# Swaps in a minibinder against an Azospirillum MaoC-like protein

The target is the N-terminal of MaoC-like dehydratase domain-containing protein from Azospirillum.

Target sequence: MHLFDTLREGAAFGAQELHLSDALMERWTSLYPDDPPDGRMPAGMIAVASMRAYSSLVVPRPPGNIHGSQRYEMLRRPVVGERLTTRIACAGKELKRDRRWVHFDTETVGEDGTPCFRGRMTILWAA

Starting binder: MKINVKATIEVNGETFEISAKDVPEGSEVFLLLSGLSNGKIVGVALLIKDPEDGALKSVVKVKDDDEPKEVPLDLELFL

Predicted starting complex, target first:
Amino acid sequence: MHLFDTLREGAAFGAQELHLSDALMERWTSLYPDDPPDGRMPAGMIAVASMRAYSSLVVPRPPGNIHGSQRYEMLRRPVVGERLTTRIACAGKELKRDRRWVHFDTETVGEDGTPCFRGRMTILWAA
Amino acid sequence: MKINVKATIEVNGETFEISAKDVPEGSEVFLLLSGLSNGKIVGVALLIKDPEDGALKSVVKVKDDDEPKEVPLDLELFL
């Protein structure tokens, strides 16, 4: 269980793959018909890659964690068909007025290892 | 007991805010991007997991809209 007291700055949680398949693009277009395909990852999929990494790698988590903020930097849009790799690590933690805040950094790289985007999640940690 | 949740997301310097009222205490809450128009992000969403039965709901706000709306969300995209 990843508790506030045991989380450490610099702790790495591994890597998660996301394949930018035609099927994934079709699901995105079904949700957002005003975002027609252009051969590149839709910009909003930053959150797809990053959230899948958090939800699958930072486990087990105490129930009741609340995402308070996220910050992303898009360096380049990956090409449809690529397999992306997202890594997530603890970037720090703070105790403020009895609230437990945990920060995670993500980095997503393309198939050639070049960076695509980076993120920081700040989460109110339940235990 | 119920709580109110407020969250922000920033992408390349552009900021989006969203809130949800009457969230059951103990819910897990995720923050997502959801709305796009012509390749630009125009919306943000909260995904809320009920602590008792694990039921999921989403609240979406498009940047130019006044109020968040509850809408279905494709969970397999984000989780």

All structures and outcomes here are computed predictions, not measurements.

## Methionine in place of Val5, arginine in place of Phe30

In the starting binder, the first baseline, Val5 grazes target Ile66 and Phe30 rests against target Met51 and Tyr54. Would these swaps make the binder better?

Result: Probably not; it looks worse. Met5 packs against Ile66. Arg30 hydrogen-bonds to target Ser55 but lies near target Arg61, so charge repulsion and lost aromatic packing may outweigh the gains.

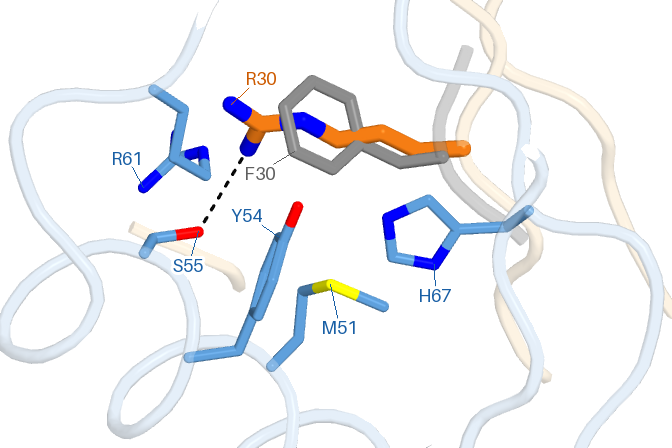
Arginine in place of Phe30 near target Met51, Tyr54, Ser55 and Arg61, with the old side chain gray, the new orange and target residues blue. In every panel, a dashed line is a polar contact in that particular model; the description keeps to bonds found in a majority of the models.

## Glutamine in place of Glu10, aspartate in place of Ser27

Binder Glu10 pairs its backbone with target Gln70 and Tyr72 and lies against target Arg71. Binder Ser27 skims target Gly64 to Ile66. Does this variant bind less well than the baseline?

Result: Yes, less well, by prediction. Gln10 keeps the pairing and hydrogen-bonds to Arg71, while Asp27 stays peripheral. These contacts do not explain the decline.

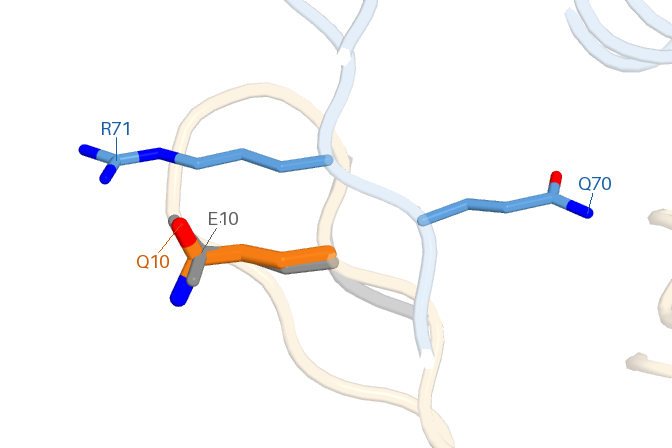
Glutamine in place of Glu10, beside target Gln70 and Arg71.

## Glutamine in place of Glu10, tyrosine in place of Phe30

Binder Glu10 runs along the target's strand, and binder Phe30 covers target Met51 and Tyr54. Will these swaps let the binder engage more strongly?

Result: No, about as strongly in the model, so the baseline stays. Gln10 preserves the backbone bonds, and Tyr30 meets target Met51 and His67. Either aromatic ring seems acceptable here.

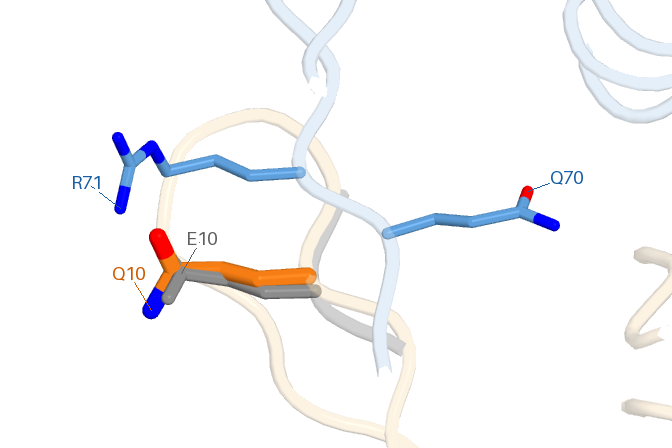
Glutamine in place of Glu10, with target Gln70 and Arg71.

## Proline in place of both Leu32 and Ser34

Within a binder loop, Leu32 touches target Met51 and Ser34 touches target Tyr32. Are these swaps deleterious to binding?

Result: No; they are predicted to be advantageous, and this variant becomes the baseline. The prolines keep the same partners. Binder Leu33 now reaches target Tyr72, and binder Leu31 trades target Gln70 for His67. Proline restricts the backbone, so the pair may hold the loop in a shape that fits.

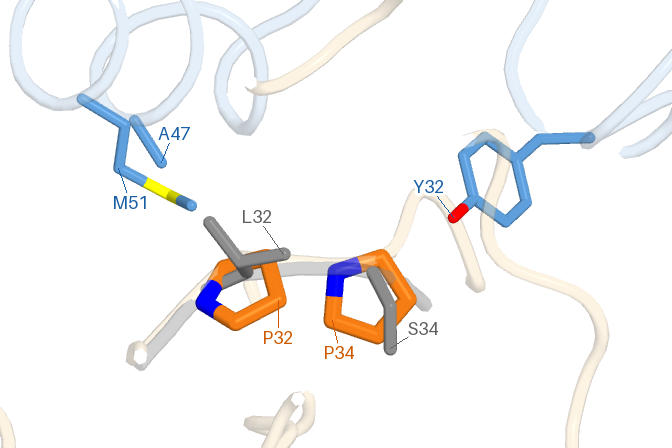
Prolines in place of Leu32 and Ser34, near target Tyr32, Ala47 and Met51.

## Serine in place of Pro34, aspartate in place of Glu52

Binder Pro34 leans on target Tyr32, while binder Glu52 has no lasting target contact. After these swaps, how well does the binder bind?

Result: Probably less well than before. Ser34 still touches Tyr32, and Asp52 gains no partner. A more flexible loop is a plausible cause, although Asp52 cannot be ruled out.

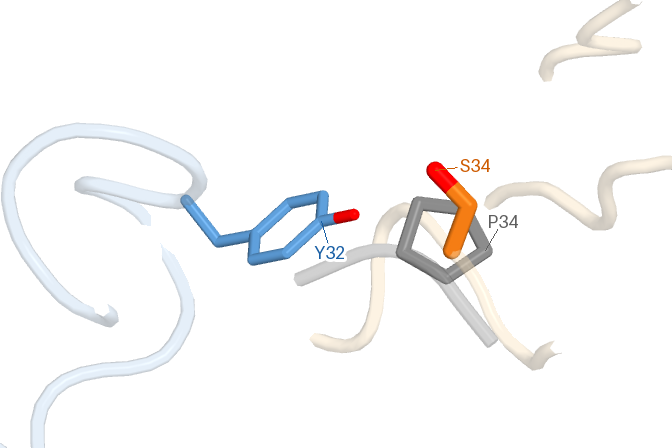
Serine in place of Pro34, beside target Tyr32.

## Alanine in place of Gly35, glutamine in place of Asn38

Binder Gly35 brushes target Trp28, Tyr32 and Asp35, and binder Asn38 bonds backbone to backbone with target Asp34. Is the effect on affinity positive, negative or null?

Result: Negative, as computed. Gln38 keeps that bond, while Ala35 makes no persistent contact. The loop may need a backbone shape that glycine adopts more easily, but the swaps are not tested separately.

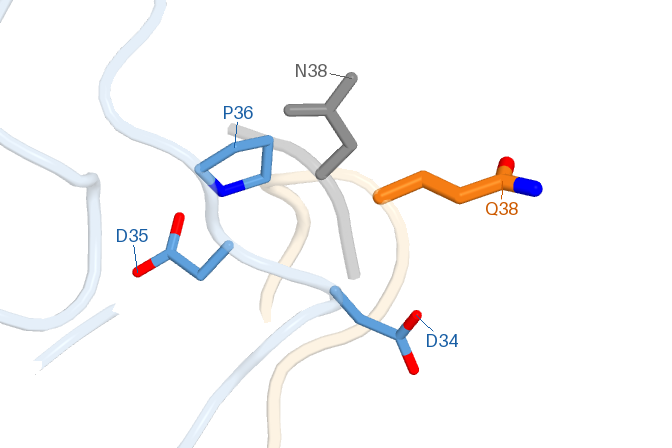
Glutamine in place of Asn38, near target Asp34, Asp35 and Pro36.

## Valine in place of Ile9, isoleucine in place of Leu33

Ile9, in the binder's first strand, sits against target Gln70 and Tyr72. Binder Leu33 contacts target Gly44, Ala47 and Tyr72. Would these swaps improve the binder?

Result: Probably, yes, and both join the prolines in the baseline. Val9 and Ile33 keep the same partners, leaving the gain unexplained by contacts alone. Both touch Tyr72, so their shapes may fit better around its ring.

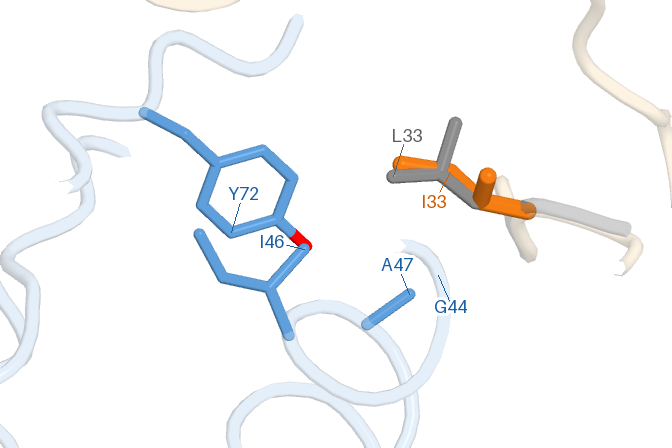
Isoleucine in place of Leu33, among target Gly44, Ile46, Ala47 and Tyr72.

## Glutamate in place of Ser37, leucine in place of Phe78

Binder Ser37 lightly touches target Asp34 and Asp35. Binder Phe78 nestles among target Trp28, Ala47, Val48 and Met51. Does this variant bind less well than the baseline?

Result: Yes, it is expected to bind less well. Leu78 retains only Val48, suggesting that it underfills this hydrophobic patch. Glu37 also brings a like charge toward Asp34.

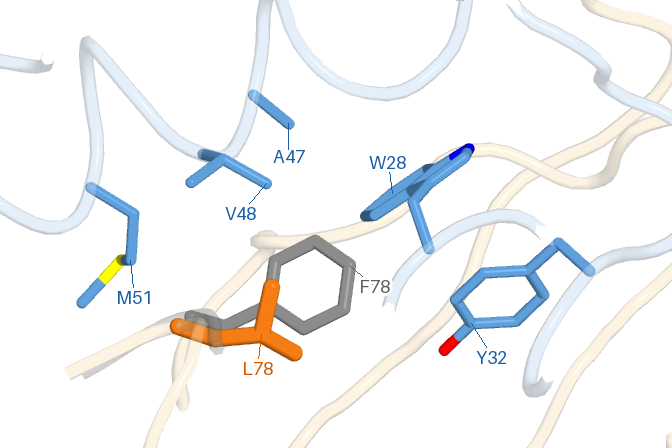
Leucine in place of Phe78, with target Trp28, Ala47, Val48 and Met51.

## Serine in place of Leu31, tyrosine in place of Leu36

Binder Leu31 lies on target His67 and Ser69, and binder Leu36 just reaches target Asp34. Will these swaps strengthen engagement?

Result: No, predicted binding is about as strong, and neither is kept. Ser31 hydrogen-bonds to target His67 and Gln70, and Tyr36 meets target Asp35, Ala43 and Gly44. The cost of stripping water from polar groups may offset the new contacts.

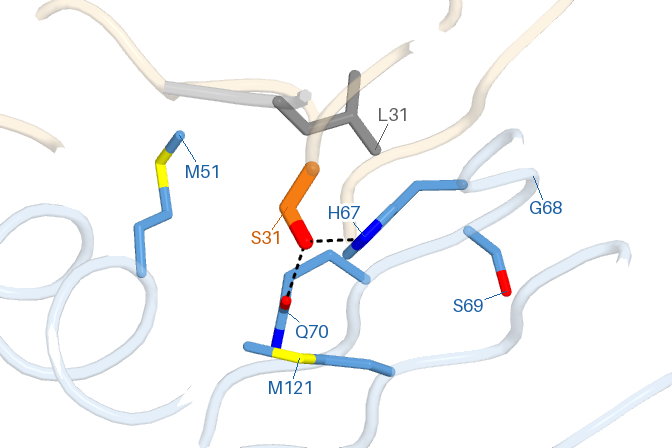
Serine in place of binder Leu31, near target His67, Ser69 and Gln70.

## Valine in place of Gly26, isoleucine in place of Asn38

Binder Gly26 grazes target Gly64, and binder Asn38 holds the backbone of target Asp34. Are these swaps deleterious?

Result: Yes, severely so in the prediction. Val26 makes only faint contact, while Ile38 loses the Asp34 bond and meets target Arg77 instead. Side chains that branch close to the backbone may distort these loops.

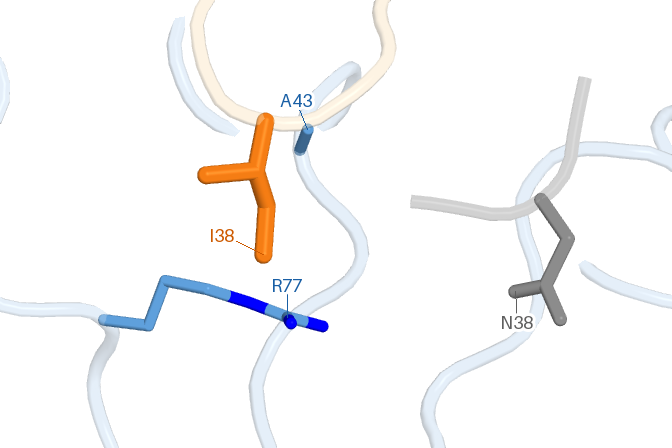
Isoleucine in place of Asn38 near target Ala43 and Arg77, with the old binder overlaid on the new pose.

## Valine in place of Ile33, isoleucine in place of Val42

Binder Ile33 fits against target Gly44, Ala47 and Tyr72, while binder Val42 has no stable target partner. How well does the binder bind after these swaps?

Result: Probably far less well than before. Val33 scarcely reaches those residues, so it may be too short. Ile42 remains off the interface but could disturb the binder's own packing.

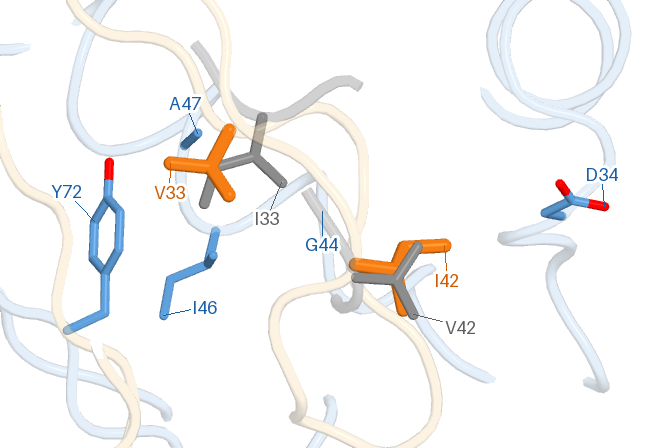
Valine in place of Ile33 and isoleucine in place of Val42, with target Gly44, Ala47 and Tyr72.

## Leucine in place of Glu10, isoleucine in place of Phe30

Binder Glu10 lies against target Arg71, and binder Phe30 against target Met51. Is the effect on affinity positive, negative or null?

Result: Strongly negative, as modelled. Both new residues keep those partners, and the strand pairing survives, but binder Pro32 leaves Met51. Losing a polar neighbor for Arg71, the aromatic ring, or both may be responsible.

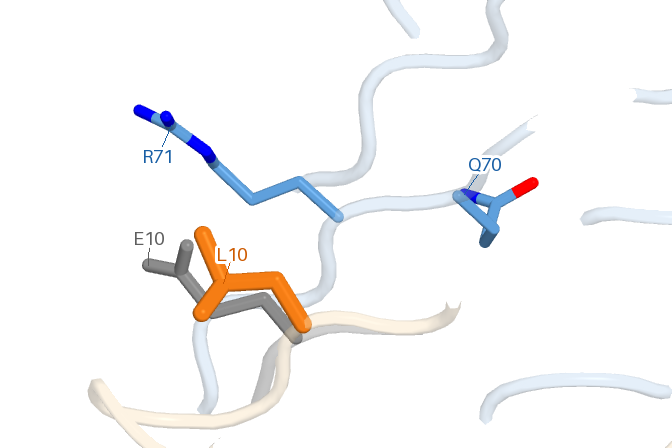
Leucine in place of Glu10, beside target Gln70 and Arg71.

## Isoleucine in place of Val9, proline in place of Ile41

Binder Val9 contacts target Gln70 and Tyr72, and binder Ile41 covers target Ala43. Would these swaps make the binder better?

Result: Probably not; it looks far worse. Ile9 keeps the same partners, but Pro41 loses Ala43 and may bend the loop unfavorably. Undoing part of an earlier favorable pair could also contribute.

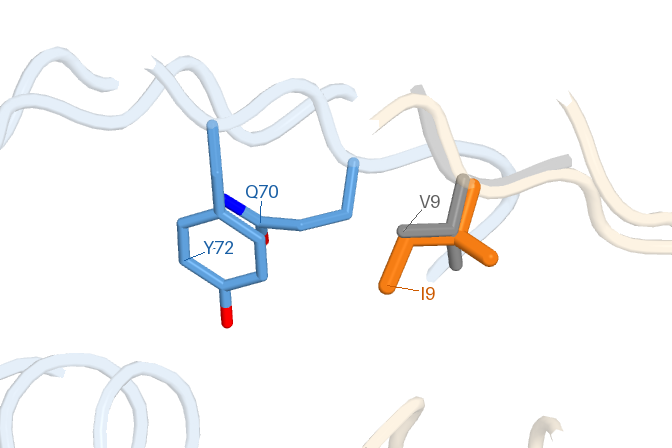
Isoleucine in place of Val9, with target Gln70 and Tyr72.

## Serine in place of Asn38, lysine in place of Pro72

Binder Asn38 bonds to the backbone of target Asp34. Binder Pro72 touches target Leu31, and its backbone hydrogen-bonds to target Tyr32. Does this variant bind less well than the baseline?

Result: No, about as well by prediction, and the baseline stands. Ser38 preserves the backbone bond. Lys72 gives up the proline's contacts, suggesting that they contribute little.

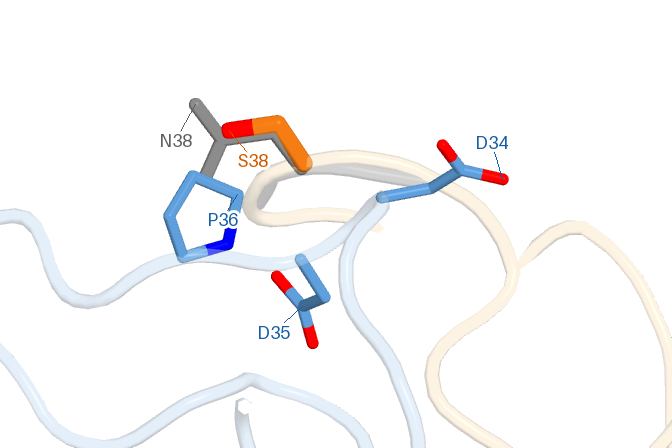
Serine in place of Asn38, near target Asp34, Asp35 and Pro36.

## Serine in place of Asn12, methionine in place of Leu79

Binder Asn12 hydrogen-bonds to the backbone of target Tyr72 and Met74, also packing against the latter. Binder Leu79 touches target Met51. Will this variant engage more strongly?

Result: No, about as strongly in the model, so it is set aside. Ser12 keeps the hydrogen bonds without the packing, and Met79 only skims Met51. The lost packing appears dispensable.

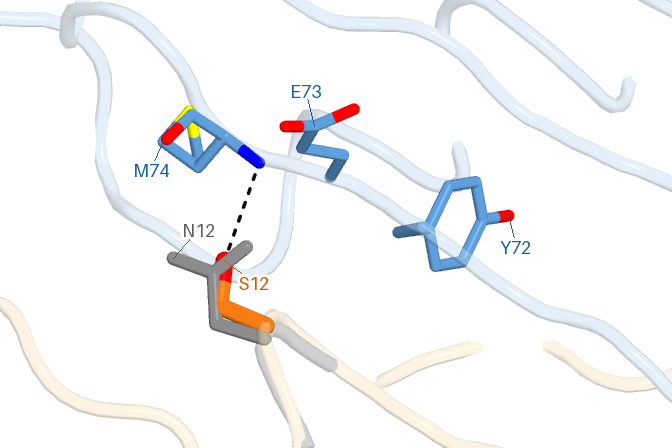
Serine in place of Asn12, alongside target Tyr72, Glu73 and Met74.

## Alanine in place of Pro32, isoleucine in place of Gly35

Binder Pro32 rests on target Met51, and binder Gly35 lies close to target Trp28, Tyr32 and Asp35. Are these swaps deleterious?

Result: Yes, they are predicted to be highly deleterious. Ala32 loses Met51, and Ile35 takes over the Tyr32 contact from binder Pro34. Removing proline's restraint while adding bulk probably reshapes the loop.

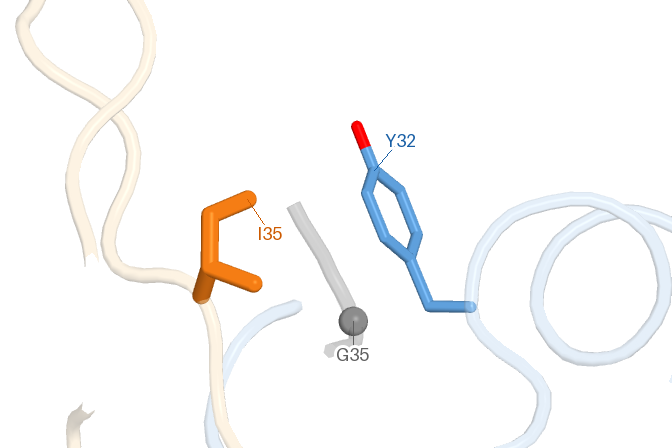
Isoleucine in place of Gly35 beside target Tyr32, with the old binder overlaid on the new pose.

## Methionine in place of Ile3, alanine in place of Glu28

Binder Ile3 brushes target Ile66, and binder Glu28 forms a salt bridge with target Arg61. After these swaps, how well does the binder bind?

Result: Probably less well than before. Met3 settles against Ile66, but Ala28 cannot pair with Arg61. The added packing seemingly fails to repay the lost salt bridge.

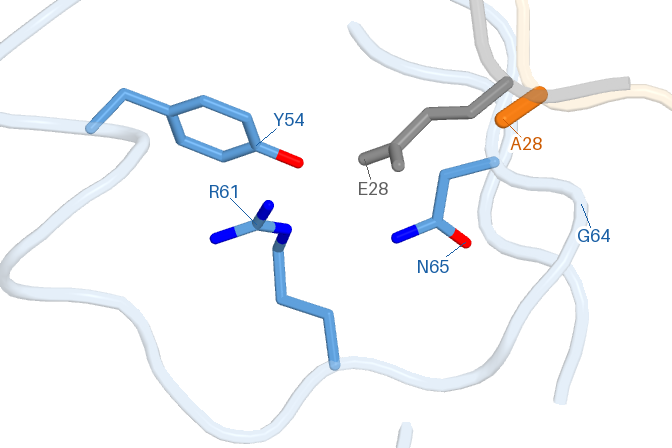
Alanine in place of Glu28, near target Arg61, Gly64 and Asn65.

## Isoleucine in place of Thr8, tyrosine in place of Leu77

Binder Thr8 pairs its backbone with target Gly68 and Gln70. Binder Leu77 contacts target Trp28 and Val48, and its backbone bonds to target Arg52. Is the effect on affinity positive, negative or null?

Result: Negative, by prediction. Ile8 keeps the pairing. Tyr77 moves onto target Leu24, Arg27 and Leu31 and bonds to the backbone of Trp28, abandoning Val48 and Arg52. Its ring may be too large for leucine's site.

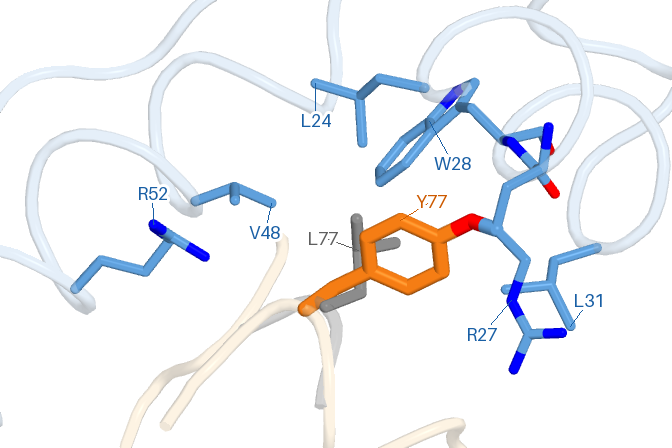
Tyrosine in place of Leu77, with target Leu24, Arg27, Trp28, Leu31, Val48 and Arg52.

## What this target wants from a binder

The best design has valine in place of Ile9, isoleucine in place of Leu33, and prolines in place of Leu32 and Ser34. It is predicted to bind far better than the start, with a confidently modelled interface.

Final binder: MKINVKATVEVNGETFEISAKDVPEGSEVFLPIPGLSNGKIVGVALLIKDPEDGALKSVVKVKDDDEPKEVPLDLELFL

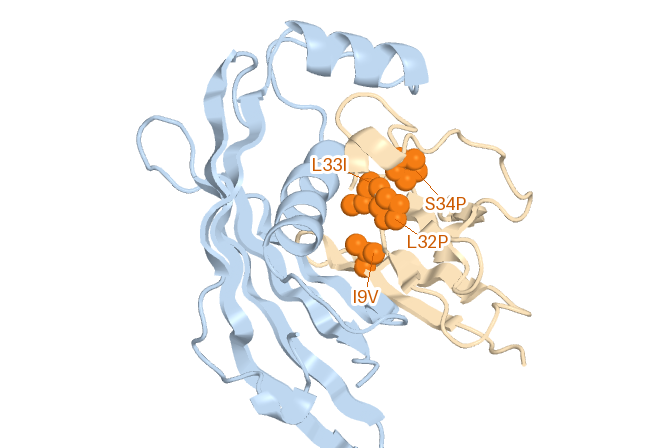
The final complex, with the target pale blue, the binder pale orange and side chains changed from the start as orange spheres.

The predictions favor backbone pairing of binder Thr8, Glu10, Asn12 and Val29 along target Asn65 to Tyr72. Nearby, they favor binder valine at 9, a polar residue at 10, an acid at 28 facing target Arg61, and an aromatic ring at 30 against target Met51.

In the binder's central loop, they favor prolines flanking Ile33, which reaches target Gly44, Ala47 and Tyr72. The preferred loop continues with glycine at 35, a small polar residue at 38 and isoleucine at 41. Near the binder's end, Leu77 and Phe78 cover the hydrophobic patch around target Trp28 and Val48. Binder Asp74 and Glu76, never varied, form salt bridges with target Arg27.

Because the swaps come in pairs, single-position preferences are inferences. With that caution, the predictions disfavor binders with positive charge near target Arg61, smaller side chains at 33 or 78, tyrosine at 77, proline at 41, or branched bulk at loop positions 26, 35 and 38.